The target was bacterial 6,7-dimethyl-8-ribityllumazine synthase.

Target sequence: MNQSSTNQHDFNPANKRIAILHAAWHEDIVMNCVNAFTEELSARGYTKDLIDLISVPGAYEIPLQAKLLAKSGQYAAIAGTALVVDGGIYRHDFVAQTVCSALMQVQLETEIPVVTAVLTPHNFHEHDEHKNYFSRHFVKKGAELANACDQAIRLTKSAKKLA

Starting minibinder: SIRLLHLAIAFMVNIANNGLDPGAAAAGLQEFYEAAKSAVGSPEGRDFAQEAFDVFRELVRQSEEDAPPDPEGERALRRALREVEDLINQ

Co-folded model of the target and the binder:
């Protein structure tokens, strides 16, 4: 009747899963963010087995996938990360803004926290100095994204108590 | 409270994407201030506003040393931080 709540060691709000959606472009750089995100959440007590790493073709695919995951009821938070580079067209800032705006809409519609690190460096070149810089930069961004994810979960829990 | 939650998450996401821009952060805190006016009318709303504001304040503190110099934006940011603090503590 009422013993279902005693089948775990604790009542952790993170019993729900966390998803991180990552774009396939520049995977060698972007995965630094994904790995740092996962390690930082693990250091904060989140179980790595409950963190789903989900690859999507590009940054534009993140919002729809995030919406589907959020509506599934399985996730406490959703993260998205991508590197969007300037290919000689002034669209990369627009892409990042569009993705971030769409993800904020997903958050409002589903009440599931959605956090992002979608970076748009100017004049990106594939040589060692740029790759090393952005690899280190993405490690830092992964840790920041994990902090945002953790804090967003906590604030959402507090906000729901007021409702 | 949904508005305050939304603004706090948006602020964290902005920092994660763009680092600290003091002028933009000040503008975000001004929006937070307006949303917090009704929340501070109750003890529970005040506590939540304080919890969300602590996230803003700690993120600004952690991000300041990496921000490029921006004296005008820094002044606006410190003013906005003080205004929110004063509202919550009134």
């Amino acid at each position: 009747m009422n013993q279902s709540s005693t089948n775990q060691h604790d009542f952790n709000p993170a019993n729900k899963r966390i998803a991180i959606l990552h774009a396939a472009w520049h995977e060698d750089i972007v995965m630094n963010c994904v790995n740092a995100f996962t390690e930082e959440l693990s250091a904060r007590g989140y179980t790595k087995d409950l963190i789903d790493l989900i690859s999507v073709p590009g940054a534009y695919e993140i919002p729809l996938q995030a919406k589907l995951l959020a509506k599934s009821g399985q996730y406490a938070a959703i993260a998205g990360t991508a590197l969007v580079v300037d290919g000689g067209i002034y669209r990369h800032d627009f892409v990042a803004q569009t993705v971030c705006s769409a993800l904020m809409q997903v958050q409002l519609e589903t009440e599931i926290p959605v956090v992002t690190a979608v970076l748009t460096p100017h004049n990106f070149h594939e040589h060692d100095e740029h790759k090393n810089y952005f690899s280190r930069h993405f490690v830092k961004k992964g840790a920041e994204l994990a902090n945002a994810c953790d804090q967003a979960i906590r604030l959402t829990k507090s906000a729901k108590k007021l409702a | 409270s949904i508005r305050l939650l939304h603004l706090a998450i948006a602020f964290m996401v902005n920092i994660a994407n763009n680092g600290l821009d003091p002028g933009a952060a000040a503008a975000g805190l001004q929006e937070f201030y307006e949303a917090a006016k009704s929340a501070v009318g109750s003890p529970e709303g005040r506590d939540f506003a304080q919890e969300a504001f602590d996230v803003f304040r700690e993120l600004v503190r952690q991000s300041e040393e990496d921000a490029p110099p921006d004296p005008e934006g820094e002044r606006a940011l410190r003013r906005a931080l003080r205004e929110v603090e004063d509202l919550i503590n009134q």

Every structure and every effect on binding described here was a computer prediction, not a measurement.

The first design carried I9T, and predicted binding was weaker. In the parent, meaning the best design so far, I9 on helix 1 lay against target Q107 and A152. The variant could not be placed reliably on the target, but the smaller, more polar threonine probably gave up useful hydrophobic contact.

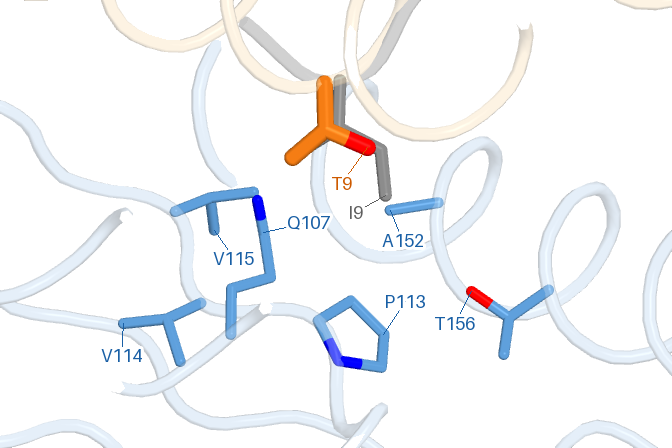
I9T is shown near target Q107, P113 and A152, with the old side chain gray, the new one orange and target residues blue. Here and below, any dashes link polar atoms that lie close in one sampled model; a bond that most other predictions lack is treated as absent in the text.

E51L, on binder helix 3, underperformed in silico. The glutamate had rested on target L155 and hydrogen-bonded to S158. No dependable binding pose emerged, though leucine's inability to make that hydrogen bond offered a plausible explanation.

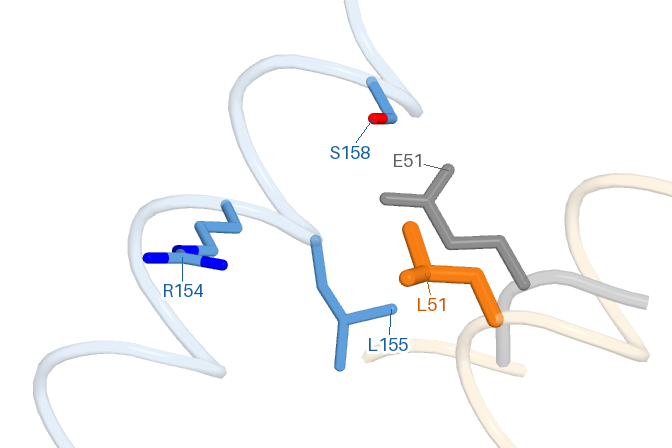
E51L is shown beside target R154, L155 and S158.

With A8F/I9T/L59T, the modelled interface deteriorated sharply, leaving the binder's position uncertain. Binder A8 and L59 had only grazed target L155 and N147, respectively, while I9 had met Q107 and A152. The loss exceeded that from I9T alone, suggesting a further cost from the bulky phenylalanine, the second threonine or both.

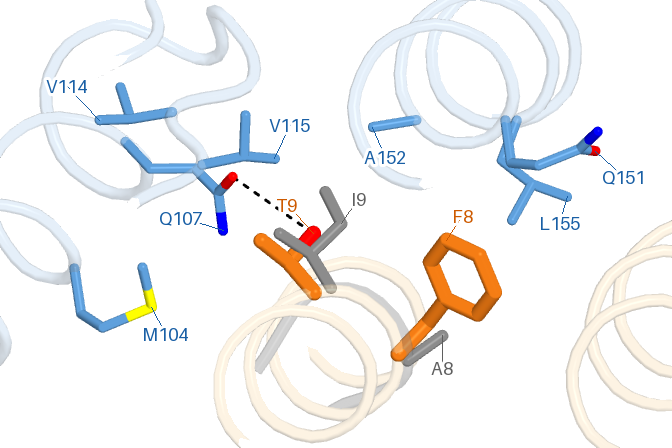
I9T and A8F appear with target Q107, Q151, A152 and L155.

The A52L design was expected to be a weaker binder. This helix 3 alanine had just brushed target L155. Leucine may have been too large for the space, but there was no trustworthy pose to confirm it.

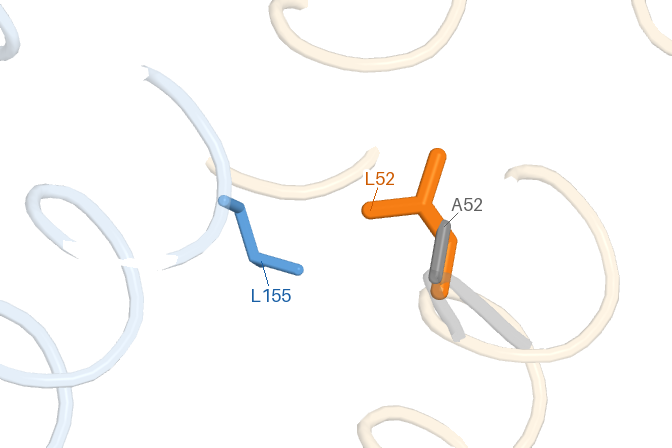
A52L is shown next to target L155.

A16I, on helix 1, made predicted binding much stronger. Alanine had offered only a backbone hydrogen bond to target K141. Isoleucine kept that bond and also nestled against target A117, E144 and L145, apparently filling a space between a strand and a helix that a methyl group could not. This design became the parent.

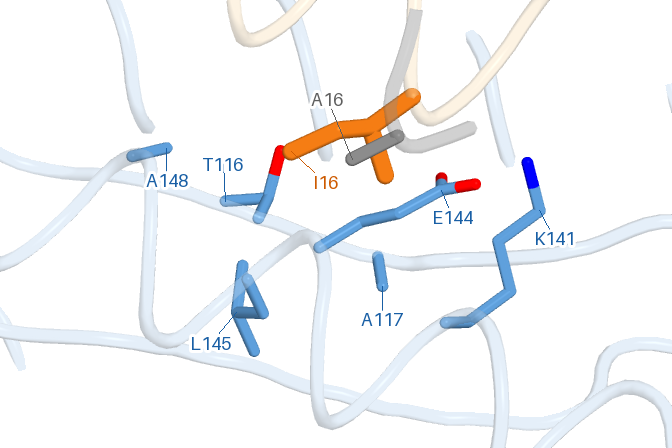
A16I is shown among target A117, K141, E144 and L145.

L5M/E44D/E51T underperformed that parent in silico. Binder M5 retained the leucine's contacts with target L155, T156 and A159, and D44 still met L162. Binder T51, however, lost the hydrogen bond to target S158 and hardly reached L155. Elsewhere, binder S1 gained contact with target A159, while binder D66 lost its salt bridge to K140. The short threonine was a reasonable suspect, although its effect was not isolated.

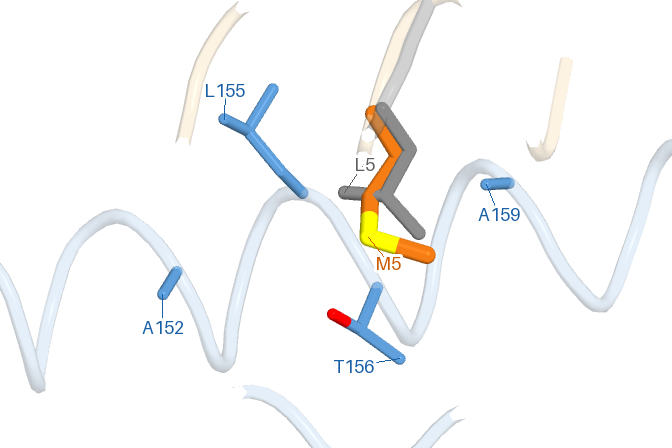
L5M appears with target L155, T156 and A159.

Predicted binding was far weaker with I16K. The isoleucine had fitted against target A117, E144 and L145, whereas the lysine variant had no convincing placement. Even with the acidic target E144 nearby, this partly hydrophobic site seemed a poor home for a long, charged side chain.

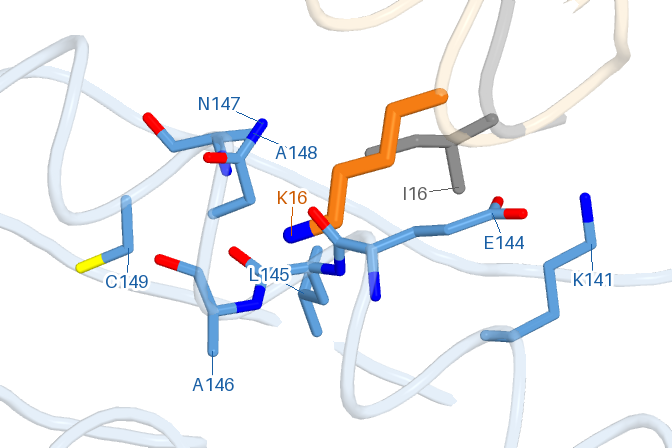
I16K is overlaid on the parent's pose, near target K141, E144, L145 and A148.

With H6L/N17E, both on helix 1, the modelled interface improved. In the parent, H6 touched target L108; leucine reached M104 and Q107 too, as suited a largely hydrophobic patch. Binder N17 had hydrogen-bonded to the backbone of target T116 and V118. Glutamate bonded to T116 and the V118 backbone, and its longer side chain lay along the strand from T116 to L119. Binder I9 lost contact with target Q107. Either swap could have supplied the gain, and both were carried forward.

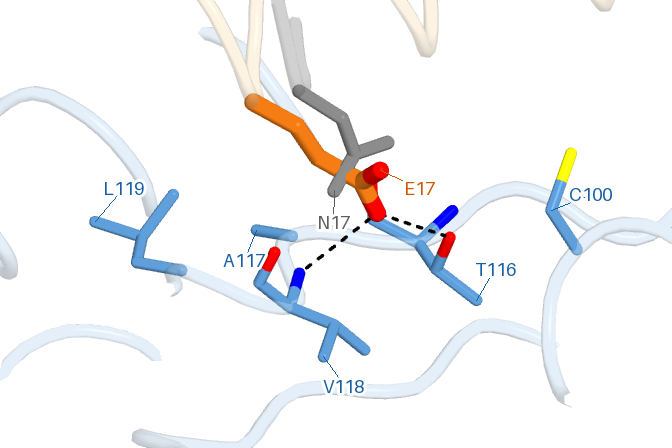
N17E is shown along target T116, A117, V118 and L119.

V13M/E17I/E51I was expected to be a much weaker binder. Binder M13 added target T116 to the valine's contact with V115. But I17 kept only target L119 and lost both hydrogen bonds, while I51 kept L155 and lost the bond to S158. Binder M12, I16 and E44 also parted from target Q151, L145 and L162, respectively. Removing two polar anchors probably outweighed any added packing.

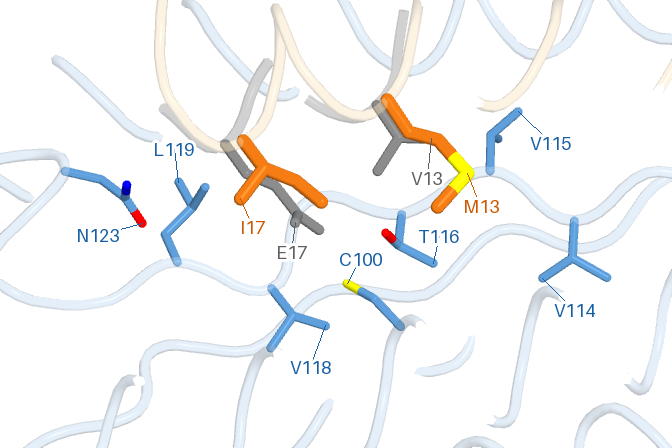
E17I and V13M appear with target V115, T116, V118 and L119.

L5M/M12G/I16L underperformed by a wide margin in silico. Binder M5 and L16 preserved their predecessors' contacts and added packing against target A159 and K141. Glycine, in contrast, held none of the contacts that M12 had made with target A148, Q151 and A152. Other contacts shifted too, with binder Q62 gaining a hydrogen bond to target N147 and binder I9 leaving target P113. Glycine, which removes a side chain and tends to destabilize helices, was the likeliest cause, though it was not tested alone.

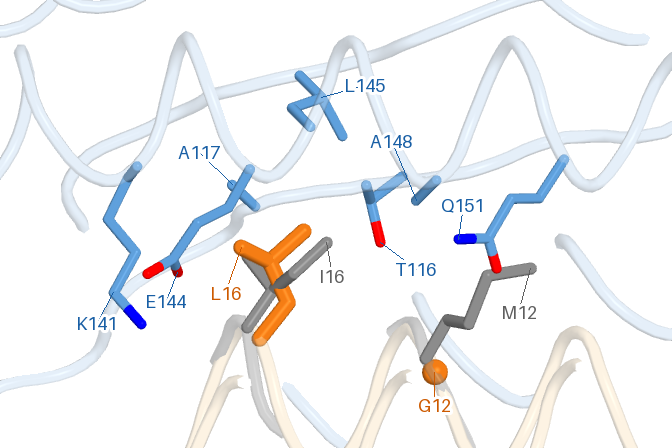
I16L and M12G are shown with target A117, E144, L145, A148 and Q151.

The modelled interface deteriorated greatly with L5N/I9M. Binder L5 had leaned on target L155 and T156; asparagine touched L155 and A159 and hydrogen-bonded to T156. Binder M9 met target P113 and A152, just as isoleucine had. These contacts did not explain the loss, although burying a polar amide or giving up a branched side chain might have been costly.

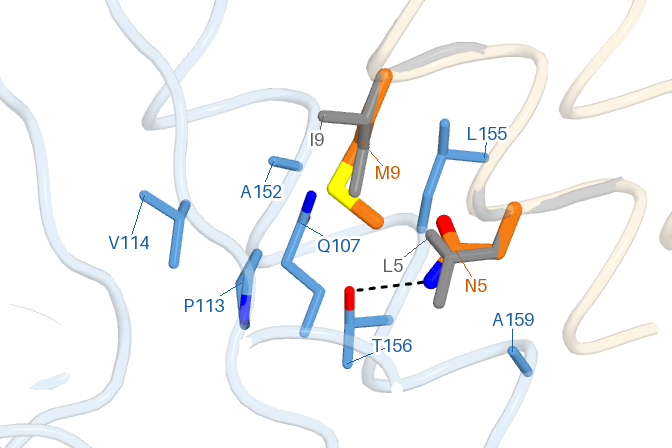
I9M and L5N appear near target P113, A152, L155 and T156.

E17W/F48Y gave far weaker predicted binding. Tryptophan only skimmed target T116, V118 and L119, without the glutamate's hydrogen bonds. Binder Y48 retained the phenylalanine's contacts with target L155, S158, A159 and L162, and added a hydrogen bond to the L155 backbone. Meanwhile, binder L6 lost target M104 and Q107, and binder M12 lost Q151. The pattern pointed more toward the bulky tryptophan than the tyrosine.

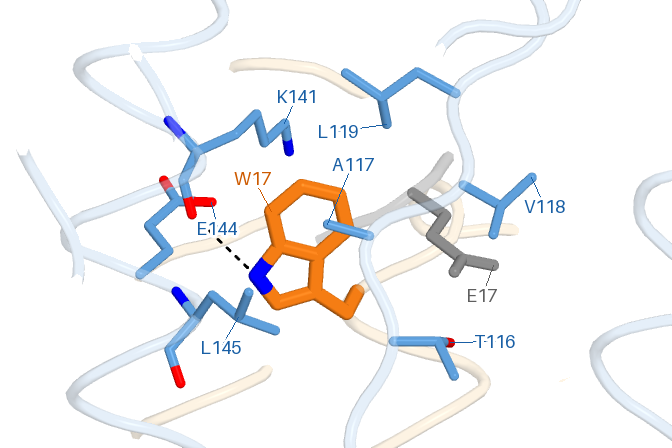
E17W is shown beside target T116, A117, V118 and L119.

I2M/F56M/L59W outperformed the parent in silico. On helix 3, L59 had made no lasting contact, whereas tryptophan spread over target E144, N147 and A148 and hydrogen-bonded to Q151. Its broad ring and polar NH seemed well matched to that mixed surface. Binder M2 settled against target E111, where isoleucine had only brushed L108. Position 56 had no steady contact before or after, and binder M12 lost target A152. The tryptophan looked the most productive, but credit could not be divided, and all three swaps entered the parent.

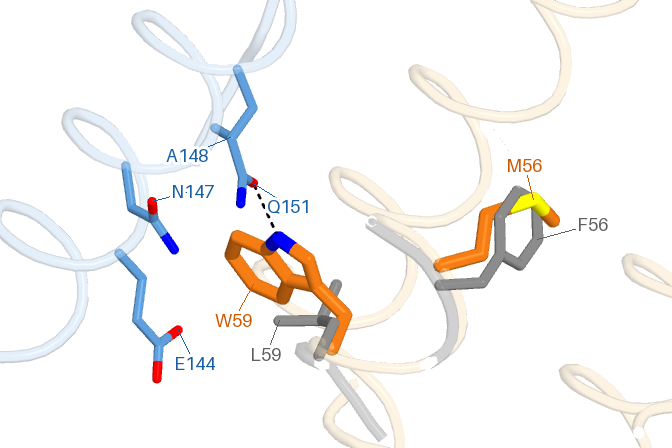
L59W and F56M appear with target E144, N147, A148 and Q151.

L5V/I16Q/E17A was expected to be a far weaker binder. The shorter V5 no longer reached target A159. Binder Q16 gained a hydrogen bond to the target K141 backbone but lost the hydrophobic contact with L145. Binder A17 gave up the strand hydrogen bonds and only grazed target L119. Helix 1 thus lost contacts at three points, any of which could have mattered.

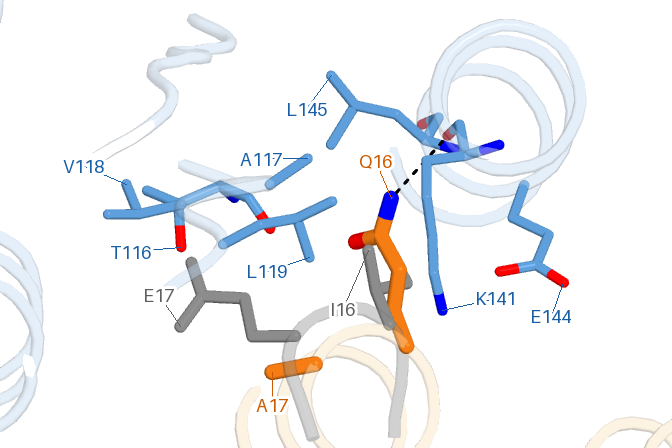
I16Q and E17A are shown among target T116, V118, L119, K141 and L145.

With E17F alone, predicted binding was much weaker. Glutamate had run along target T116 to L119, hydrogen-bonding to T116 and V118, whereas phenylalanine simply rested on V118. Despite its hydrophobic side chains, this strand appeared to favor a partner for its polar groups.

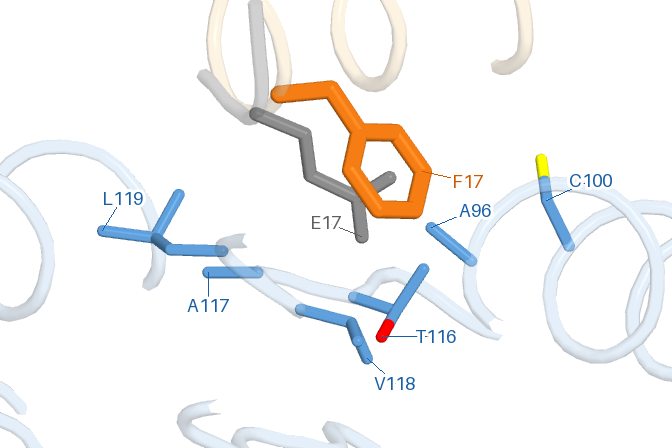
E17F is shown near target T116, A117, V118 and L119.

The best design overall therefore carried I2M/H6L/A16I/N17E/F56M/L59W. Its interface was modelled with confidence, and it was expected to be a much stronger binder than the start.

Final sequence: SMRLLLLAIAFMVNIIENGLDPGAAAAGLQEFYEAAKSAVGSPEGRDFAQEAFDVMREWVRQSEEDAPPDPEGERALRRALREVEDLINQ

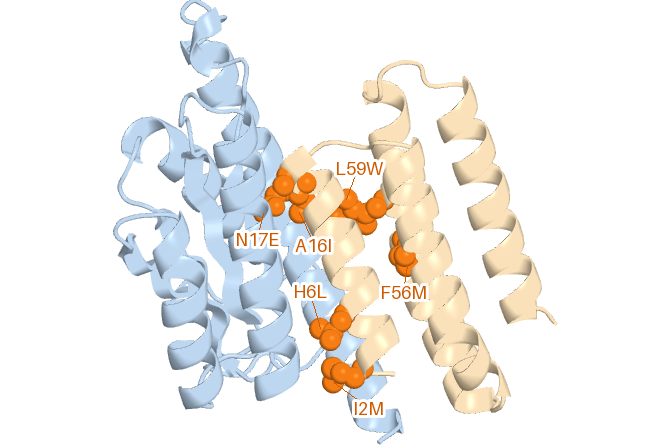
The whole final complex is shown with the target pale blue, the binder pale orange and the side chains that differ from the start as orange spheres.

Against this target, the predictions favored a hydrophobic face on binder helix 1, built from L5, L6, I9, M12, V13 and I16. The clearest evidence was for isoleucine at position 16, between target A117 and L145. Next to it, binder position 17 did best with a polar side chain able to hydrogen-bond to target T116 and V118, as glutamate did. On helix 3, the favored design placed F48 and V55 against target L155, kept E51 bonded to target S158, and laid W59 across target E144, N147 and A148, with binder D66 pairing with target K140.

The predictions disfavored threonine at binder position 9, lysine at 16, phenylalanine at 17, and leucine at 51 or 52. Combined swaps also argued, less directly, against a polar or shorter residue at 5, glycine at 12, and any replacement at 17 or 51 that gave up the hydrogen bonds.